The target is the bacterial phosphocarrier protein HPr: MYLEVVITNGHGLHARPAAELVERIARFDAGVQIEVGDKAASAASIMSLLALGASPGHTARITSDGPDAEEAMNAVVAVLTEDS

The starting design is an antibody Fv: VH: EVQLVESGGGLVQPGGSLRLSCAASGFKSVLYSYNWVRQAPGKGLEWVGEIRQKESSVTTHYAESVKGRFTISRDDSKNSLYLQMNSLKTEDTAVYYCARLLNLVGMKASRNLYKMPWGQGTTVTVSS VL: DIVMTQTPLSLSVTPGQPASISCKSSQSLVNIYGNTLLNWVLQKPGQSPQRLIYEASNRDSGVPDRFSGSGSGTDFTLKISRVEAEDVGVYYCMQNLEYPTFGQGTKLEIK

Structure prediction before any mutation:
Amino acid sequence: MYLEVVITNGHGLHARPAAELVERIARFDAGVQIEVGDKAASAASIMSLLALGASPGHTARITSDGPDAEEAMNAVVAVLTEDS
Amino acid sequence: EVQLVESGGGLVQPGGSLRLSCAASGFKSVLYSYNWVRQAPGKGLEWVGEIRQKESSVTTHYAESVKGRFTISRDDSKNSLYLQMNSLKTEDTAVYYCARLLNLVGMKASRNLYKMPWGQGTTVTVSS
Amino acid sequence: DIVMTQTPLSLSVTPGQPASISCKSSQSLVNIYGNTLLNWVLQKPGQSPQRLIYEASNRDSGVPDRFSGSGSGTDFTLKISRVEAEDVGVYYCMQNLEYPTFGQGTKLEIK
């Protein structure tokens, strides 16, 4: 499954939101990838997430596959669209 | 897959109260709103209210016809949403459905995220 | 409130013939991302409602290709190319640009 979302979290994917995302995703049986512009990252890799440069106002394309794909998608969207 | 199951309907007198439940796996999702929709006998579908999950908060909205009388809440420990109905009127007699809608937060989504599951409905009768 | 107006309110069709239902909204249903948030919902006799079409023209999984949705902005149409007995029920257009609102319904019957 995939979803395109505009990042409204004022911090984007800074170290804290990125670390939280990695921790949340680790509990799910799902492969998650986030694309912003020309860059892509596995949500399992904090270094890759930080390298995205994901900022407020950017469009992220999220891909999630596996038995827990929807739960994982929800976790990514929650981080990208909420204040932290 | 998400399944929605309503319960708690019954017969109640005007001015009475009743609480409906909607059991829903994943109701904490920021991807979706959860909606109560009702259908009076022989009539069309009428939206009643919604609950939306945000990371740190919850928002609710209500149709003008029920505002101030109905309250939507959630119970995380039971994976359930509730519709508390107070000051019931005969006009509130209906089958009540719980339905999930995608909050379209982006430009595009894959087809399986657009699914709109409905429950089987629970009947509320308000009469003397 | 976004008002949804359906025509006709009742439709009687000979099996195998086409049917067409119109829905007009009181304002554009296009969101800021360019998505058109118009749905078609069918309630068969004695059943819960179920969606047929999302975003004006996309069929839900398992919906026969004889159903097609079209339109944009404020004017929408649901077409059934060849009506079958299983298609009887009440058809609603529904918007979810804001909180959902429904058309009055169109009852489809077989002649």

The site combines HPr's first strand, Met1 to Val6, with a helix face running from Glu70 to Thr81. The antibody's heavy CDR-H3 loop pairs with the strand, while CDR-H1 rests on the helix. CDR-H2 reaches target Glu82, and light Tyr33 meets target Val6. Residues are numbered sequentially along each chain, without an antibody numbering scheme.

Nothing here comes from an assay: all structures and effects on binding are model predictions. Each trial is compared with the working design, the best variant up to that point.

## Trial 1: K108R

Q: What does heavy K108R, an exchange of positive side chains in CDR-H3, do?

A: It is predicted to strengthen binding and joins the working design. Like lysine, heavy Arg108 lies against target Glu4 and pairs with its backbone, but it gives up contact with target Tyr2. Arginine's broad charged group may suit the acidic neighbour better, though the contacts here do not establish why.

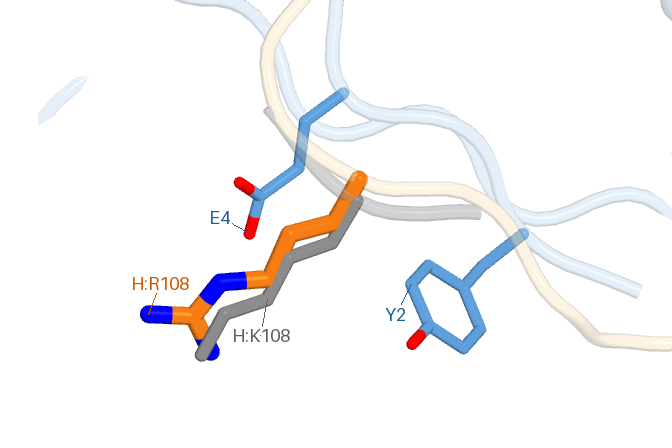
Heavy K108R, with the old side chain in gray, the new in orange, and target Tyr2 and Glu4 in blue. Dashes in these pictures mark polar contacts in a single prediction; the text follows the consensus of the predictions, so the two can differ.

## Trial 2: G106I and N112E

Q: How do heavy G106I and N112E fare together in CDR-H3?

A: They are expected to help greatly, and both are kept. Heavy Gly106 only grazes the strand, whereas Ile106 rests against target Leu3. Heavy Glu112 touches target Met1, as asparagine does. In CDR-H1, Lys28 gains contact with target Glu70 and Glu71, and a hydrogen bond to target Asn74 passes from Ser29 to the Leu31 backbone. Covering hydrophobic Leu3 is a plausible benefit, but neither mutation can be credited alone.

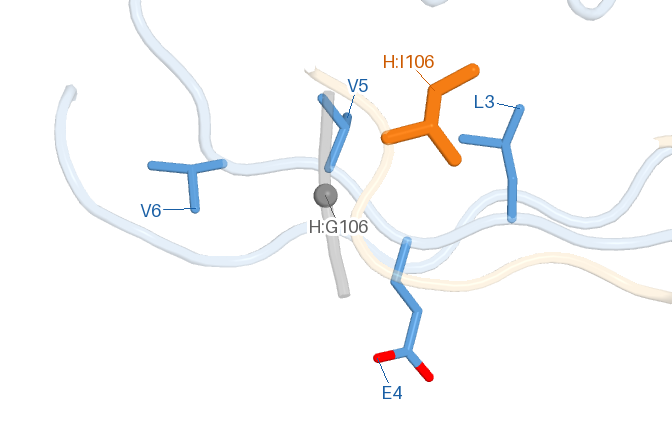
Heavy G106I beside target Leu3, Glu4, Val5 and Val6.

## Trial 3: A109L

Q: What happens when heavy A109L enlarges a CDR-H3 side chain?

A: Binding is predicted to weaken sharply, so alanine stays. Either residue contacts target Leu3, but with leucine, CDR-H1 contacts change: heavy Lys28 leaves target Glu70 and Glu71, heavy Leu31 leaves target Met73, and heavy Phe27 and Ser29 engage the helix. Extra bulk at the strand may disturb how both loops sit.

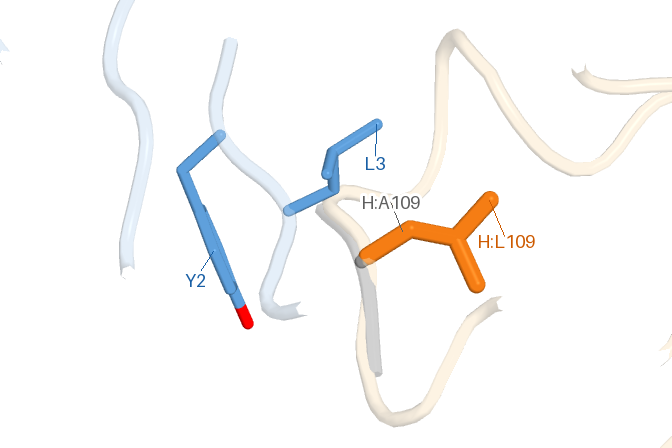
Heavy A109L with target Tyr2 and Leu3.

## Trial 4: V105I

Q: What comes of the extra carbon that heavy V105I adds to CDR-H3?

A: The mutation is expected to help and is carried forward. Heavy Val105 scarcely reaches target Val5, while Ile105 settles against target Thr81 on the helix. The longer side chain probably lets it cover nonpolar surface there.

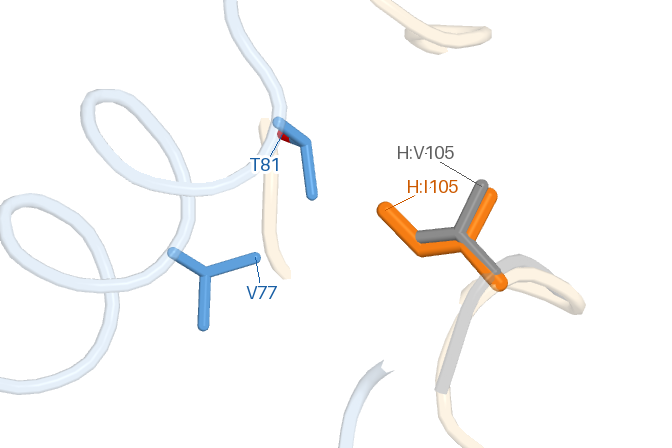
Heavy V105I near target Val77 and Thr81.

## Trial 5: L31Y

Q: How does CDR-H1 respond to the aromatic ring of heavy L31Y?

A: It is predicted to weaken binding, and leucine remains. Heavy Leu31 nestles against target Met73, Asn74 and Val77, with its backbone hydrogen-bonded to Asn74. Tyrosine keeps that packing and reaches target Leu3, but the hydrogen bond goes, as do heavy Lys28's contacts with target Glu70 and Glu71. The ring may be too large for the loop to sit closely.

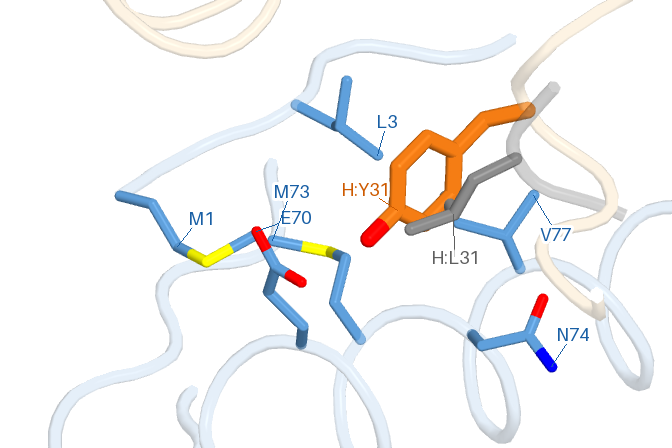
Heavy L31Y among target Leu3, Met73, Asn74 and Val77.

## Trial 6: L31T

Q: What about a smaller, more polar residue there, with heavy L31T?

A: This is also expected to hurt and is set aside. Threonine retains the backbone bond to target Asn74 and adds further hydrogen bonding to it, yet loses leucine's packing against the helix. Polar contact seems a poor substitute for covering target Met73 and Val77.

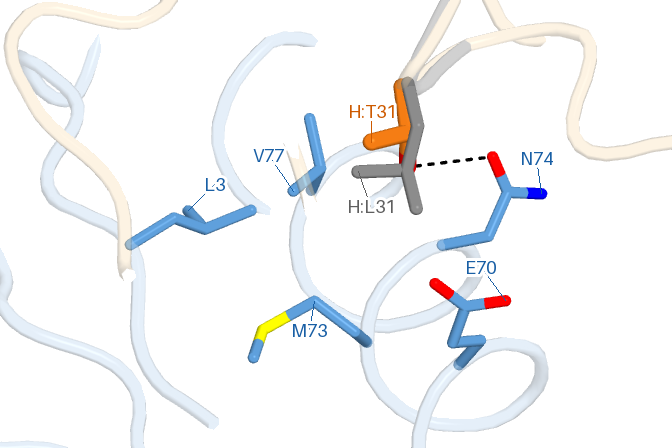
Heavy L31T facing target Met73, Asn74 and Val77.

## Trial 7: A109V and E112L

Q: What follows from making CDR-H3 more hydrophobic with heavy A109V and E112L?

A: The pair is predicted to weaken binding greatly and is dropped. In the working design, heavy Ala109 touches target Leu3 and heavy Glu112 touches target Met1. The variant cannot be placed reliably, so its contacts are unknown. Crowding at 109 would agree with trial 3, but either mutation could be responsible.

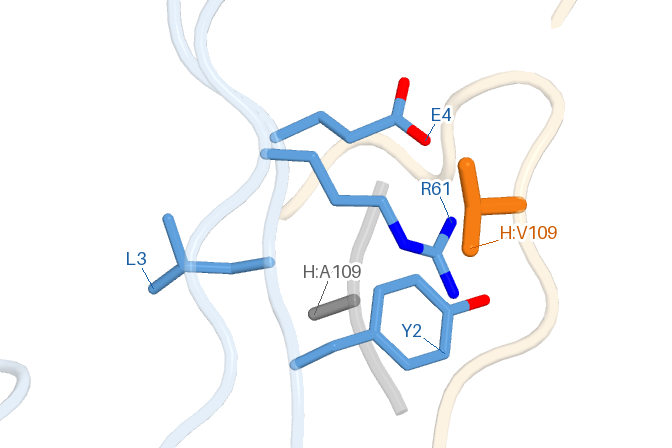
Heavy A109V laid onto the working design's pose, with target Tyr2, Leu3, Glu4 and Arg61.

## Trial 8: S110H

Q: How does heavy S110H, which puts a ring into CDR-H3, turn out?

A: It is expected to hurt badly, so serine is retained. Heavy Ser110 fits against target Met1 and Tyr2, bonding to the Tyr2 backbone through its own backbone and its hydroxyl. With histidine, the antibody shifts and this residue meets target Ala78 instead. The ring probably cannot reproduce serine's close fit along the strand.

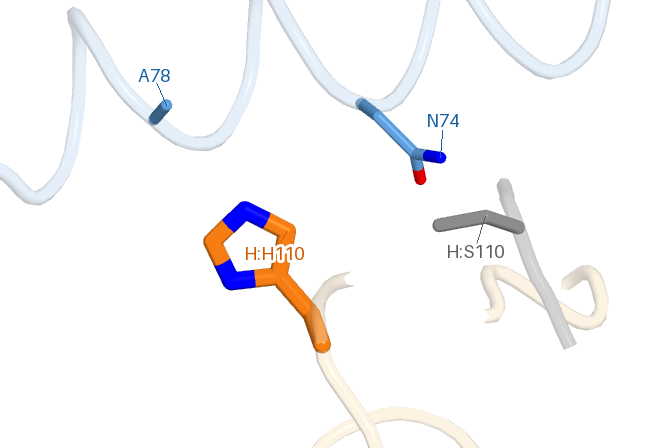
Heavy S110H with target Asn74 and Ala78, the old binder laid onto the new pose.

## Trial 9: L31D and S110D

Q: What if heavy L31D and S110D add negative charge to CDR-H1 and CDR-H3?

A: Predicted binding weakens severely, and neither is adopted. No trustworthy arrangement emerges to compare with heavy Leu31 on the helix and Ser110 on the strand. Burying charge beside target Val77 or the Tyr2 backbone could be costly, but the effects cannot be separated.

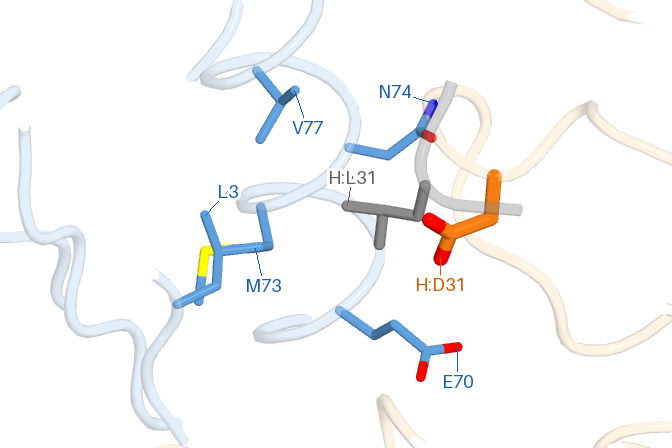
Heavy L31D overlaid on the working design's pose, near target Met73, Asn74 and Val77.

## Trial 10: K28P and R108F

Q: What if heavy K28P and R108F remove positive charge from those loops?

A: They are expected to hurt greatly and are left out. In the current working design, heavy Lys28 forms salt bridges with target Glu70 and Glu71, and heavy Arg108 with target Glu4. Neither replacement can pair charges, and proline also restricts the backbone. These remain possible causes, since the variant's placement is uncertain.

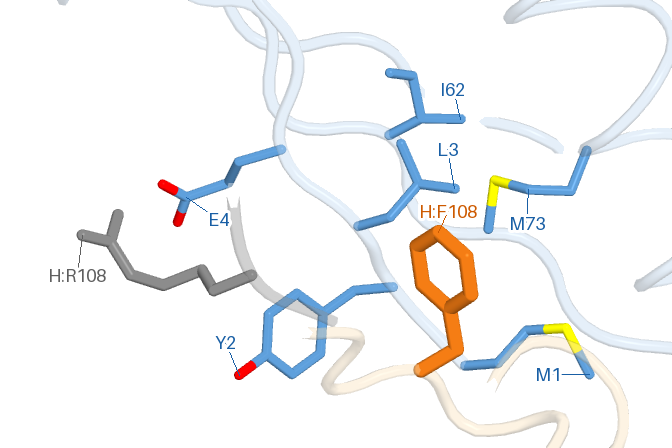
Heavy R108F laid onto the working design's pose, with target Tyr2, Leu3 and Glu4.

## Trial 11: I106T

Q: What is the effect of heavy I106T, which keeps a branched CDR-H3 side chain but makes it polar?

A: It is predicted to weaken binding substantially, so isoleucine stays. Heavy Ile106 leans on target Leu3, while the threonine variant yields no dependable structure of the complex. Branching alone appears insufficient without isoleucine's nonpolar bulk.

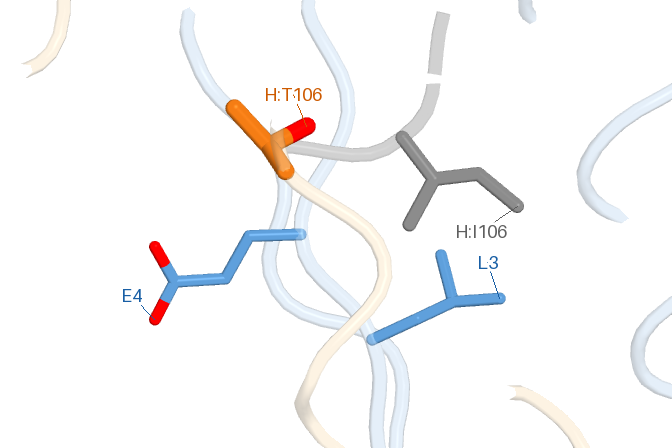
Heavy I106T overlaid on the working design's pose, beside target Leu3 and Glu4.

## Trial 12: L31N

Q: How does heavy L31N, an amide roughly shaped like leucine, fare in CDR-H1?

A: It is expected to hurt severely and is not kept. Asparagine still touches target Val77, but loses the packing against target Met73 and Asn74 and the backbone hydrogen bond. Heavy Glu112 also leaves target Met1. Taken with tyrosine and threonine, this suggests that both size and hydrophobicity matter here.

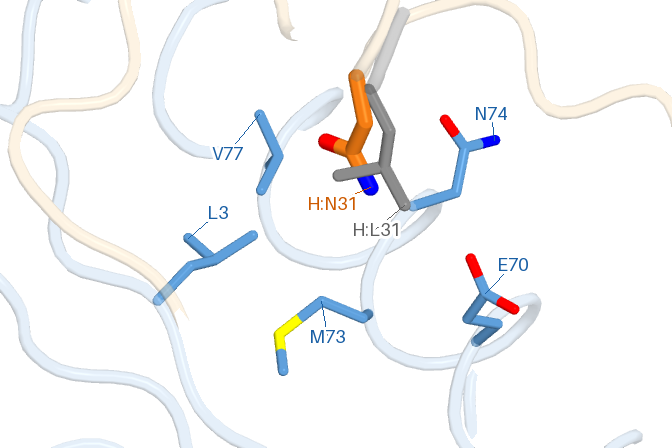
Heavy L31N beside target Met73, Asn74 and Val77.

## Trial 13: I106M

Q: What does an unbranched hydrophobic side chain do in CDR-H3, with heavy I106M?

A: Binding is predicted to weaken greatly, and the working design stands. Methionine reaches target Val5 as well as Leu3, but the antibody moves and heavy Lys28 loses target Glu70 and Glu71. Isoleucine's compact shape may therefore matter alongside its nonpolar character.

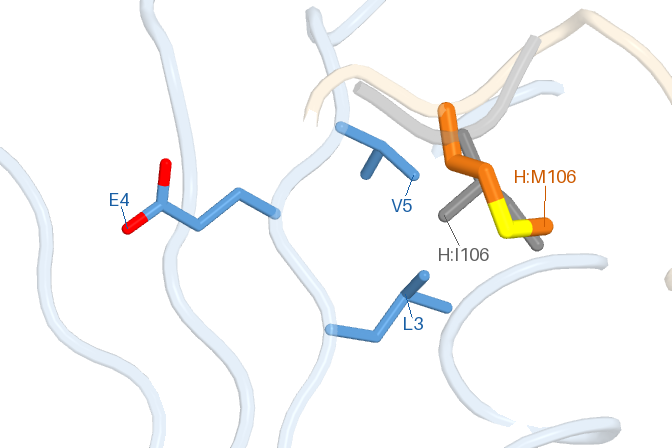
Heavy I106M with target Leu3, Glu4 and Val5.

## Trial 14: L31D and I106F

Q: What results from combining heavy L31D in CDR-H1 with I106F in CDR-H3?

A: The combination is expected to hurt badly and is discarded. Its contacts cannot be assigned with confidence. Aspartate puts charge where heavy Leu31 covers target Met73 and Val77, and phenylalanine puts a ring where heavy Ile106 meets target Leu3. Either could spoil the fit.

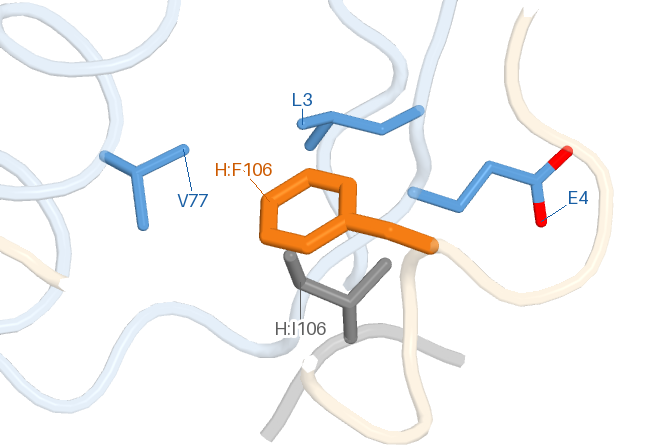
Heavy I106F laid onto the working design's pose, with target Leu3, Glu4 and Val77.

## Trial 15: V30I and R108G

Q: How do heavy V30I in CDR-H1 and R108G in CDR-H3 act together?

A: They are predicted to weaken binding sharply, so neither is retained. Heavy Val30 sits against target Val77 and Ala78, where isoleucine might crowd. Glycine removes heavy Arg108's salt bridge to target Glu4 and may loosen the strand pairing. Without a reliable model of the complex, the cause stays open.

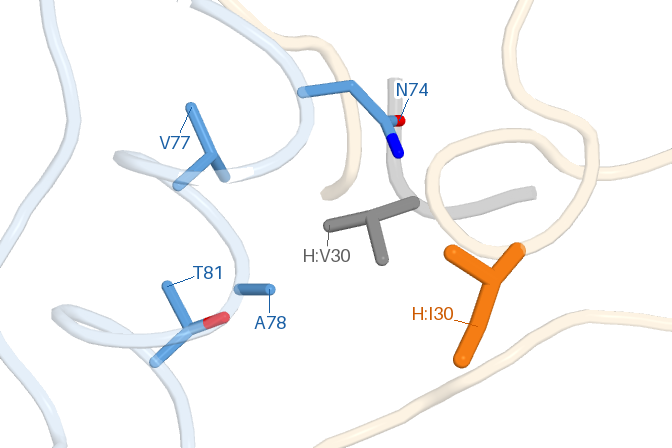
Heavy V30I overlaid on the working design's pose, near target Asn74, Val77, Ala78 and Thr81.

## Trial 16: K28G and E55S

Q: What happens when heavy K28G and E55S trim charged side chains from CDR-H1 and CDR-H2?

A: Predicted binding is essentially unchanged, and the working design stays as it is. Glycine gives up the salt bridges to target Glu70 and Glu71, while serine removes a negative charge near target Asp83. Heavy Ser29 now hydrogen-bonds to target Asn74, and heavy Arg100 pairs with target Glu70. The gains may offset the losses, or heavy Lys28 may matter less than its contacts suggest.

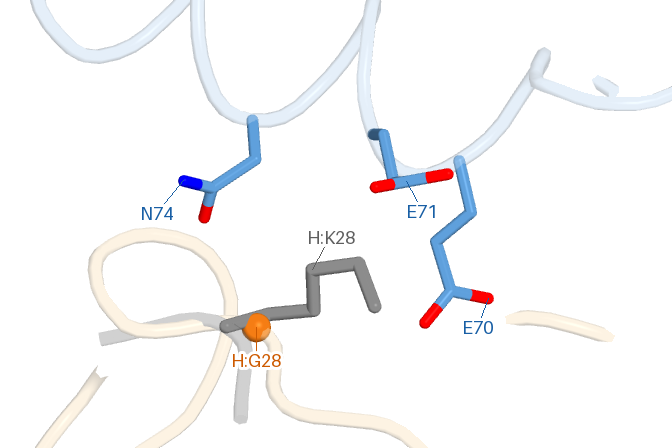
Heavy K28G beside target Glu70, Glu71 and Asn74.

## The resulting design

The best design overall carries heavy V105I, G106I, K108R and N112E: VH: EVQLVESGGGLVQPGGSLRLSCAASGFKSVLYSYNWVRQAPGKGLEWVGEIRQKESSVTTHYAESVKGRFTISRDDSKNSLYLQMNSLKTEDTAVYYCARLLNLIIMRASRELYKMPWGQGTTVTVSS VL: DIVMTQTPLSLSVTPGQPASISCKSSQSLVNIYGNTLLNWVLQKPGQSPQRLIYEASNRDSGVPDRFSGSGSGTDFTLKISRVEAEDVGVYYCMQNLEYPTFGQGTKLEIK

It is predicted to bind far more strongly than the start, and its interface is modelled with confidence.

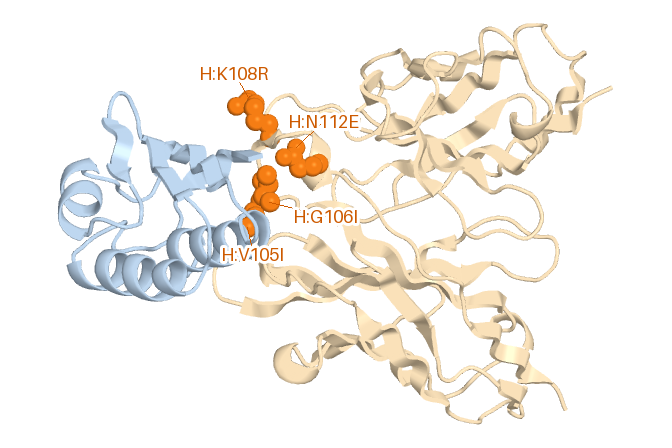
The whole final complex, with HPr in pale blue, the antibody in pale orange, and the side chains changed from the start as orange spheres.

## What HPr wants from a binder

Along the target strand, the predictions favor backbone pairing through heavy Met107, Arg108 and Ser110. They prefer arginine at heavy 108 beside target Glu4, small alanine at 109, and serine at 110, whose hydroxyl reaches the target Tyr2 backbone. Isoleucine is favored at heavy 106, against target Leu3, and at heavy 105, against target Thr81. Heavy Glu112 meets target Met1, but its separate contribution is unknown.

On the helix, the predictions favor medium-sized, nonpolar leucine at heavy 31, covering target Met73 and Val77 while it and heavy Val30 make backbone hydrogen bonds to target Asn74. The charges at heavy 28 and 55 appear dispensable when replaced together by glycine and serine. The changes to avoid, on these predictions, are extra bulk at heavy 109 or 110, polar or aromatic replacements at heavy 31, and polar or longer side chains at heavy 106.